Engineer: A phenylalanine stands out on one helix of our target, a bacterial anti-sigma regulatory factor, amid leucines and charged side chains. We start with a 76-residue minibinder.

Target sequence: MKKRFNPIKDKSSLIIDTLMSSPDMPADETLRFKIRLAVEETVENVVRYAYDGGIGWLEVSTAVDTDGMTLSIELRDAGSPFNPLEREDPDISLSAEERKIGGLGIYLCKQLMDQVEYRYEDGCNILTMTKIIPGK

Starting binder: SREEVIRYIRKLVRQTREFVDYLDPDNPIVQSARSDADSIAGIVDYYDERGLKISGKELGVFVNTLENALLALAPL

Predicted complex (target, then binder):
Amino acid sequence: MKKRFNPIKDKSSLIIDTLMSSPDMPADETLRFKIRLAVEETVENVVRYAYDGGIGWLEVSTAVDTDGMTLSIELRDAGSPFNPLEREDPDISLSAEERKIGGLGIYLCKQLMDQVEYRYEDGCNILTMTKIIPGK
Amino acid sequence: SREEVIRYIRKLVRQTREFVDYLDPDNPIVQSARSDADSIAGIVDYYDERGLKISGKELGVFVNTLENALLALAPL
């Protein structure tokens, strides 16, 4: 599945729901919900920050590898270069007033998904999340 | 801003409540997360209904509690 949204302002829910409707998503409801949480965090970050509230696009895609065991989700935007993985992982022993709000979101994605990777290529931010799909 | 933090807390409450609905209700971690989400939601609703403001320190405690709940649920 592959789809581009333009403009993306105030469209987080539409983009998230479109991604989660992909036929590549697993049938297992708990796993599907974990993926939804990761998708919510990453889509909301792009919509809120990639263009500083300005006009811009987001392209989302899903794929399952040839053995059907690995789901890949890719988010591509043309905003200013920003690697969310370069934030320090939150020290979960710190109080919330000592941590920036929203920093846990990407850390939570790392706990829910099997792999989260970032690259900047051809003027685009590209975030890839990968999840191993147990059989069934 | 304070409104942004409250919006974030309500998001964490929703996420926690939805997550626990997929998990074993007899698991103590699941029970604790549900209790925390329900308690914090009740306090936030109580203050909103009365036009009262929650202190920044209490808001920090709520964020920390809900974030830790979600992290504890994640491997389940």

How do they fit together?

Analyst: Every structure and outcome here is computed, with no affinity measurement behind it. The binder's first helix runs along target Glu29 to Arg48, with binder Phe19 against target Phe33, Lys34, Leu37 and Leu112. Its third helix meets target Arg99 and sets Leu71 against target Leu104, Tyr107 and Leu108.

Engineer: What does the first trial, p.Glu18Gln/p.Tyr22Thr in the binder's first helix, do?

Analyst: It is predicted to stabilize the complex, and becomes the running best. Binder Gln18 touches target Phe33 as glutamate did. Binder Thr22 gives up tyrosine's contact with Phe33 but keeps target Glu29 and Thr30, adding a hydrogen bond to Thr30 alongside the backbone one. Binder Leu23 now reaches Thr30 too. A small hydroxyl side chain may fit more snugly here, though either mutation could be responsible.

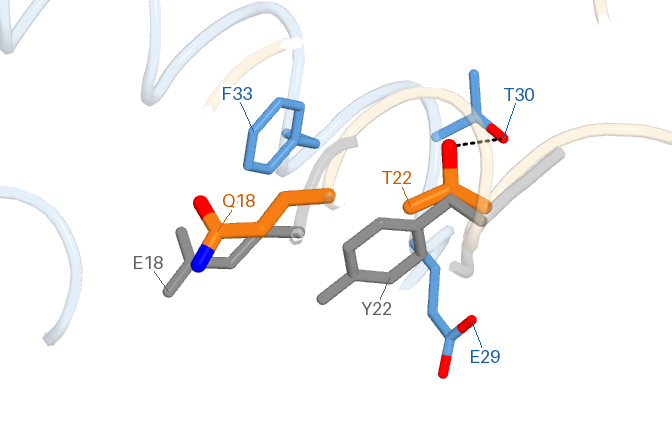
p.Tyr22Thr and p.Glu18Gln beside target Glu29, Thr30 and Phe33, with old side chains gray, new ones orange and target residues blue. Dashes in these pictures mark polar contacts in a single prediction; only those that persist from model to model count as bonds in the text.

Engineer: And p.Glu67Thr/p.Pro75Val, in the third helix and the loop after it?

Analyst: The modelled interface deteriorates. Binder Thr67 still touches target Leu104, but a hydrogen bond replaces the salt bridge to target Arg99, plausibly a poorer exchange. Binder Val75 loses proline's faint contact with target Lys34, although binder Leu76 gains a backbone hydrogen bond there.

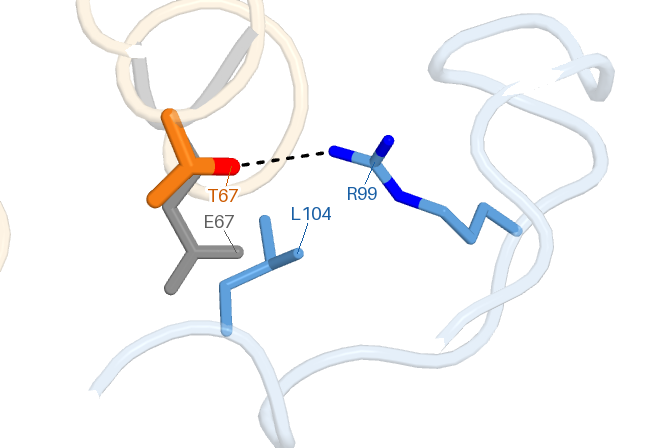
p.Glu67Thr with target Arg99 and Leu104, the old binder overlaid on the new pose.

Engineer: What about p.Val63Leu/p.Leu76Ala, in the third helix and at the tail?

Analyst: This is predicted to be severely damaging, leaving no reliable binding pose. Binder Val63 only grazes target Arg99 in the running best, and binder Leu76 only grazes target Lys34, so the contacts don't explain the loss.

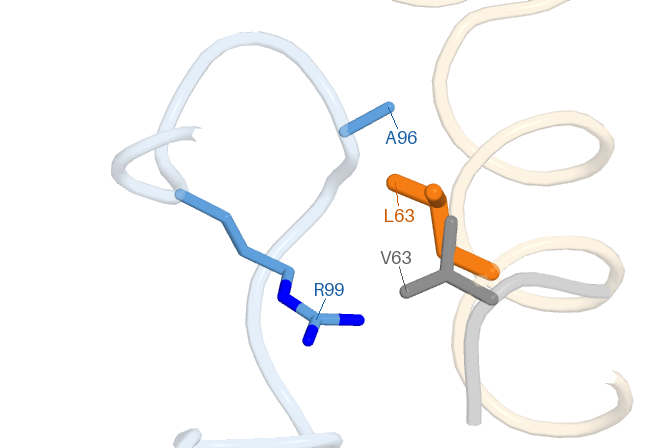
p.Val63Leu near target Ala96 and Arg99.

Engineer: How does p.Val5Thr/p.Val61Lys fare, with one mutation in each contacting helix?

Analyst: It is expected to enhance affinity and is carried forward as the running best. Binder Lys61 rests against target Glu97, where valine had no lasting contact. Opposite charges may help, though no salt bridge appears. Binder Thr5 and Tyr8 lose touch with target Ile101, and binder Arg14 approaches the like-charged target Arg36. Neither mutation can be credited alone.

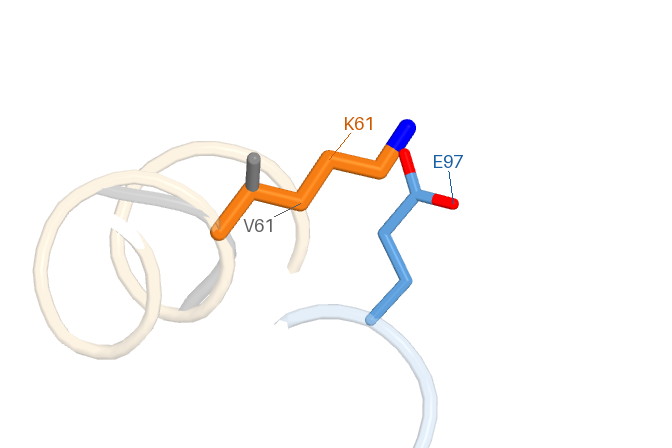
p.Val61Lys beside target Glu97, the old binder overlaid on the new pose.

Engineer: Suppose we apply p.Thr22Tyr/p.Asn68Gly?

Analyst: That is predicted to destabilize the complex. Binder Tyr22 regains target Phe33, but the extra hydrogen bond to target Thr30 disappears, as does binder Leu23's contact there. In the third helix, Gly68 loses asparagine's hydrogen bond to target Arg99, and glycine may also loosen the helix.

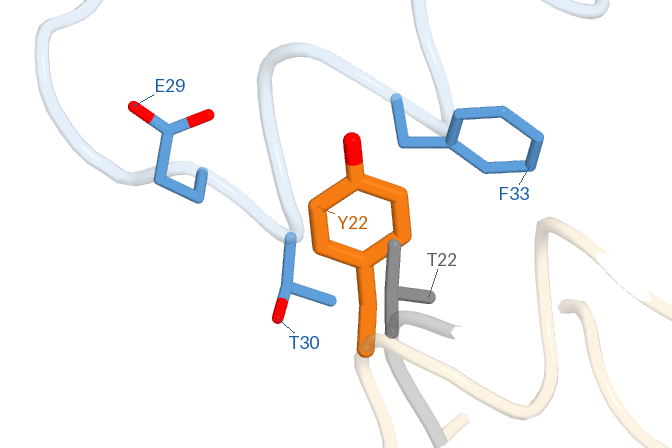
p.Thr22Tyr with target Glu29, Thr30 and Phe33.

Engineer: What follows from p.Glu4Ser/p.Thr22Arg, both in the first helix?

Analyst: The modelled interface deteriorates sharply. Binder position 4 has no stable contact before or after. Binder Arg22 forms a salt bridge with target Glu29 and touches target Phe33, yet at target Thr30 it keeps only the backbone hydrogen bond, and binder Leu23 loses contact. The close fit at Thr30 may matter more than a charge pair.

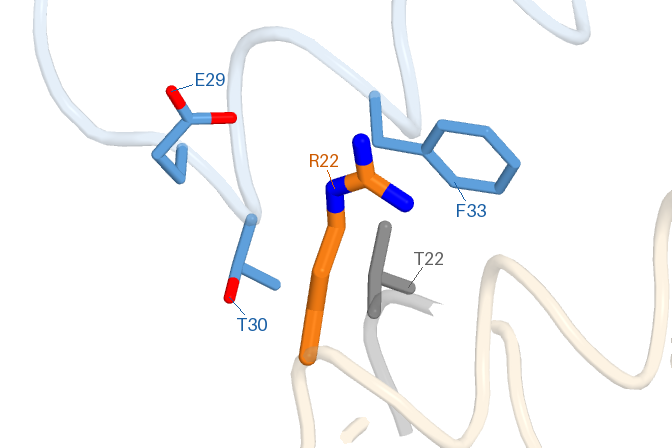
p.Thr22Arg with target Glu29, Thr30 and Phe33.

Engineer: And p.Phe19Met/p.Glu67Tyr?

Analyst: Expect a large drop in predicted affinity. Binder Met19 keeps target Phe33 and Lys34 but misses Leu37 and Leu112, suggesting that a flexible chain fills this hydrophobic patch less well than a ring. Binder Tyr67 adds packing on target Leu108 and hydrogen bonds to the backbone of Leu104 and Leu108, while binder Leu71 loses Leu104. Either mutation could be costly.

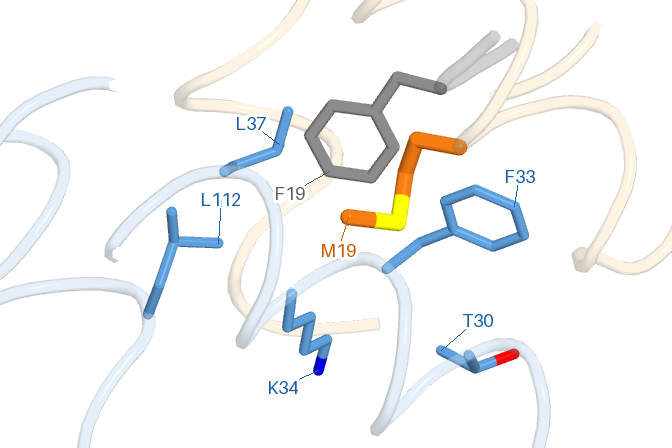
p.Phe19Met among target Thr30, Phe33, Lys34, Leu37 and Leu112.

Engineer: Where does p.Arg14Leu/p.Asn64Asp leave us?

Analyst: It is predicted to be damaging. Binder Leu14 escapes the like charge of target Arg36 but forfeits the salt bridge to target Glu40. Binder Asn64 hydrogen-bonds to the backbone of target Ala96 and Arg99, whereas Asp64 merely brushes target Ile92 and Arg99. Aspartate lacks the amide's hydrogen-bond donor, which could explain that change.

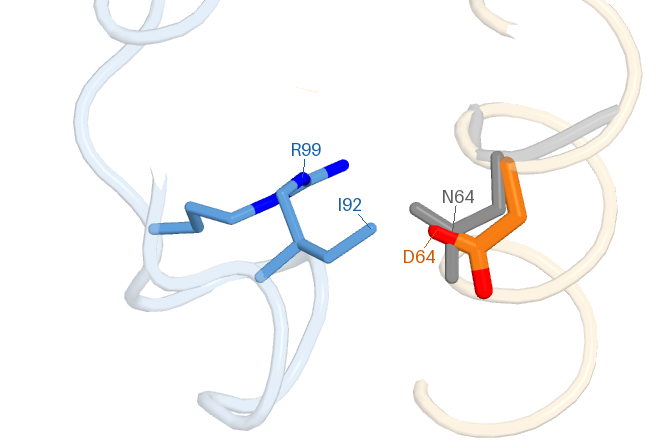
p.Asn64Asp near target Ile92 and Arg99, the old binder overlaid on the new pose.

Engineer: What happens with p.Phe19Tyr/p.Glu67Lys?

Analyst: The pair is predicted to destabilize the complex greatly, and no dependable pose emerges. From the earlier contacts, binder Tyr19 might push a hydroxyl among the target's leucines, while binder Lys67, replacing a glutamate that rests on target Leu104, might repel nearby target Arg99.

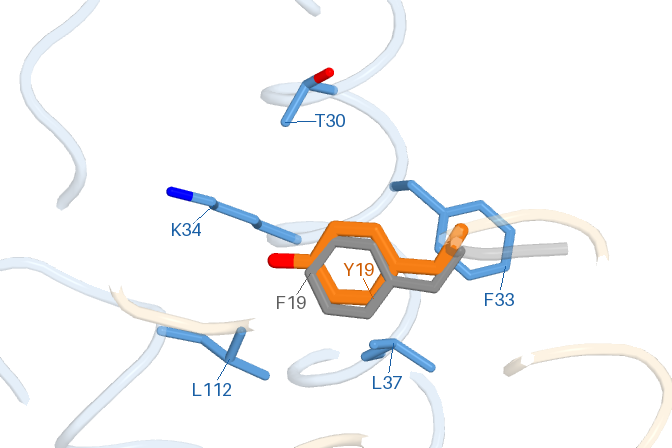
p.Phe19Tyr with target Thr30, Phe33, Lys34, Leu37 and Leu112.

Engineer: How about p.Gln18Arg/p.Glu67Trp?

Analyst: This is expected to reduce affinity. Binder Arg18 still touches target Phe33 but brings positive charge near target Arg36, and binder Arg14 moves away from Arg36 and loses its salt bridge to target Glu40. Binder Trp67 lies against target Arg99 as well as Leu104. The added packing apparently cannot offset the other changes.

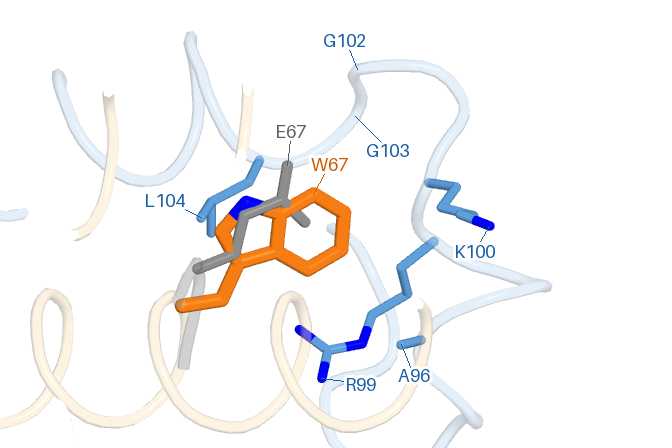
p.Glu67Trp near target Ala96, Arg99 and Leu104.

Engineer: What does p.Asn68His/p.Leu76Phe do?

Analyst: The complex is predicted to be less stable. Binder His68 hydrogen-bonds to the backbone of target Ile92 instead of to Arg99, and binder Phe76 gains a backbone hydrogen bond to target Lys34. However, binder Phe19 loses target Leu112 and binder Leu70 loses target Leu108, so the new contacts may come at the expense of hydrophobic packing.

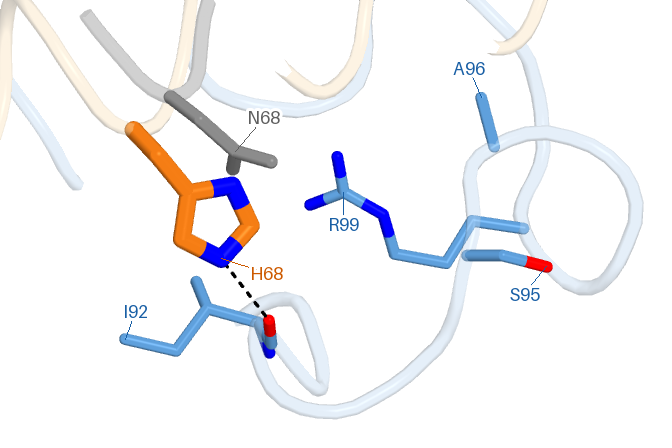
p.Asn68His with target Ile92, Ser95, Ala96 and Arg99.

Engineer: And p.Glu4Asp/p.Arg14Val, in the first helix?

Analyst: The modelled interface gets worse. Binder Asp4, like the glutamate, holds no lasting contact. Binder Val14 loses the salt bridge to target Glu40, as leucine did. That suggests the bridge is worth the proximity to target Arg36, although valine also suits a helix less well.

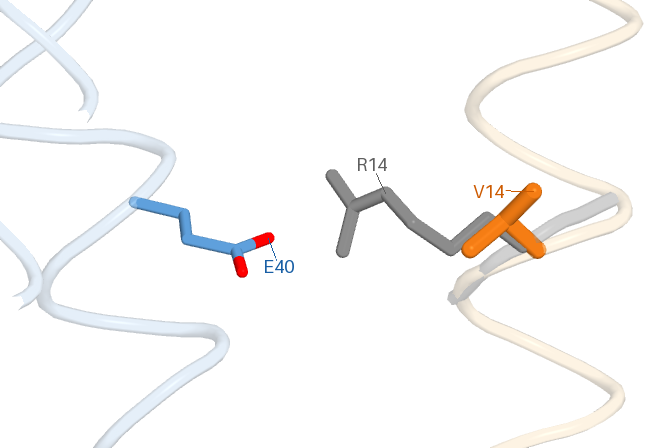
p.Arg14Val beside target Glu40.

Engineer: What is the outcome for p.Phe19Lys/p.Glu67Asp?

Analyst: It is predicted to be highly damaging, with no trustworthy pose. Binder Lys19 would put a charge where the ring meets target Leu37 and Leu112, and beside target Lys34. That seems the likelier problem, but shortening binder Glu67, which touches target Leu104, could contribute.

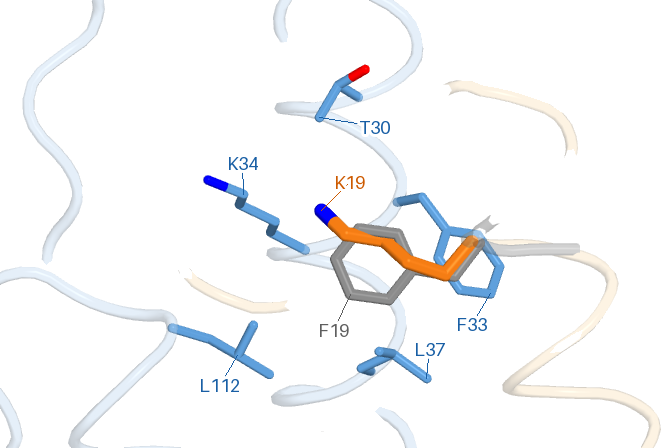
p.Phe19Lys overlaid on the earlier design's pose, with target Thr30, Phe33, Lys34, Leu37 and Leu112.

Engineer: Consider p.Lys11Asn/p.Thr22Asp, both in the first helix.

Analyst: Affinity is expected to fall steeply, and the binder's placement becomes uncertain. Binder Asn11 cannot replace lysine's salt bridge to target Glu44, and binder Asp22 would bring negative charge toward target Glu29. Both plausibly hurt against these acidic residues.

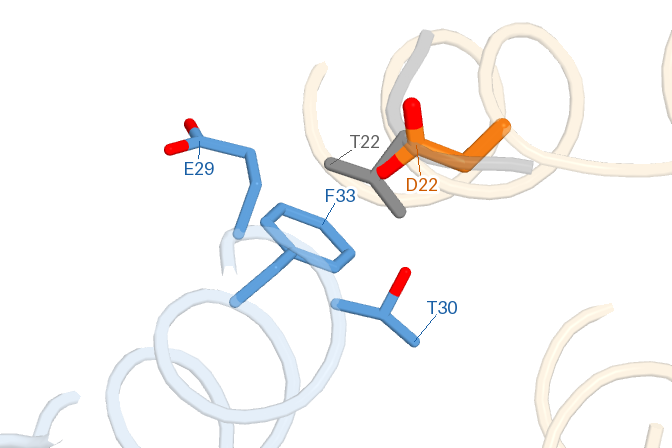
p.Thr22Asp near target Glu29, Thr30 and Phe33.

Engineer: What if p.Gln18Glu/p.Thr22Tyr restores those starting residues?

Analyst: The modelled interface deteriorates. Binder Glu18 keeps target Phe33, and binder Tyr22 reaches it too, but both hydrogen bonds to target Thr30 vanish, along with binder Leu23's contact. This agrees with the first trial, still without separating the two mutations.

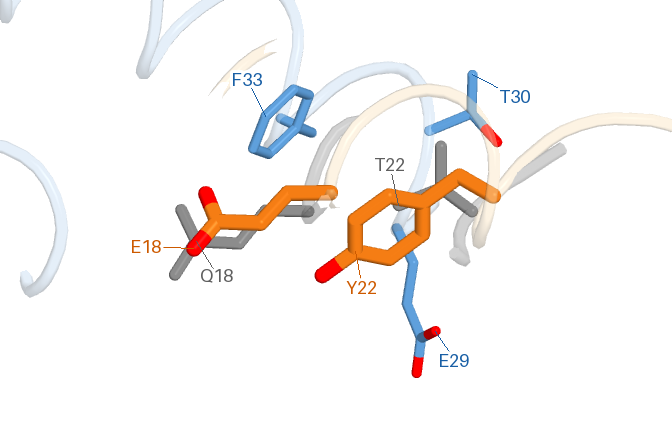
p.Thr22Tyr and p.Gln18Glu with target Glu29, Thr30 and Phe33.

Engineer: And p.Asn68Ile/p.Leu70Ala, in the third helix?

Analyst: A large destabilization is predicted. Binder Ile68 has no polar side chain to keep the hydrogen bond to target Arg99. Binder Ala70 still touches target Leu108, but presumably buries less surface than leucine.

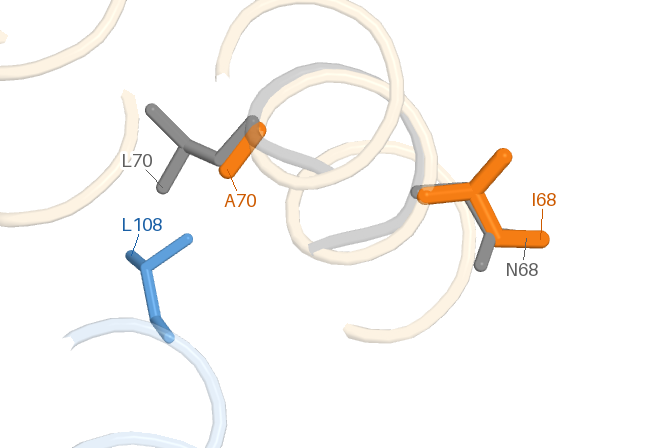
p.Leu70Ala and p.Asn68Ile with target Leu108, the old binder overlaid on the new pose.

Engineer: Which design comes out best overall?

Analyst: The one from the fourth trial, carrying p.Val5Thr/p.Glu18Gln/p.Tyr22Thr/p.Val61Lys. It is predicted to be far better than the start, with a confidently modelled interface.

Final binder: SREETIRYIRKLVRQTRQFVDTLDPDNPIVQSARSDADSIAGIVDYYDERGLKISGKELGKFVNTLENALLALAPL

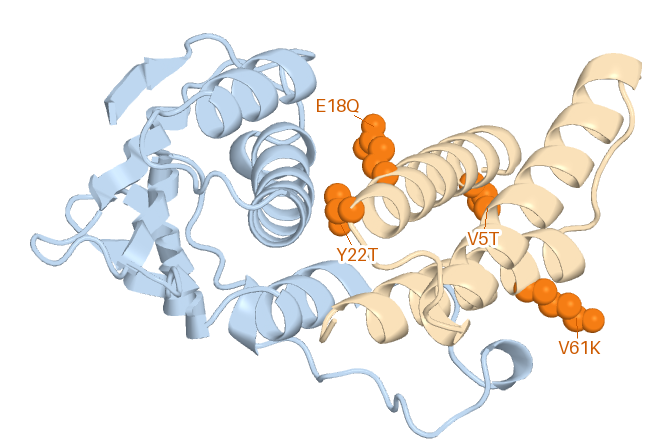
The final complex, with the target pale blue, the binder pale orange and side chains that differ from the start as orange spheres.

Engineer: So what does this target want from a binder?

Analyst: The predictions favor a hydrophobic center: binder Phe19 against target Phe33, Leu37 and Leu112, with binder Leu70 and Leu71 on the target helix bearing Leu104 and Leu108. Around it, they favor a small hydroxyl side chain at binder position 22 for target Thr30, and a neutral Gln18 beside target Phe33. Positive side chains at binder positions 11, 14 and 61 suit target Glu44, Glu40 and Glu97. Near target Arg99, they favor keeping the amides of binder Asn64 and Asn68, along with Val63 and Glu67.

They disfavor replacing binder Phe19 or Glu67, putting bulk or charge at position 22, shrinking Leu70, and giving up the first helix's salt bridges. Since every trial pairs two mutations, each single-position preference remains an inference.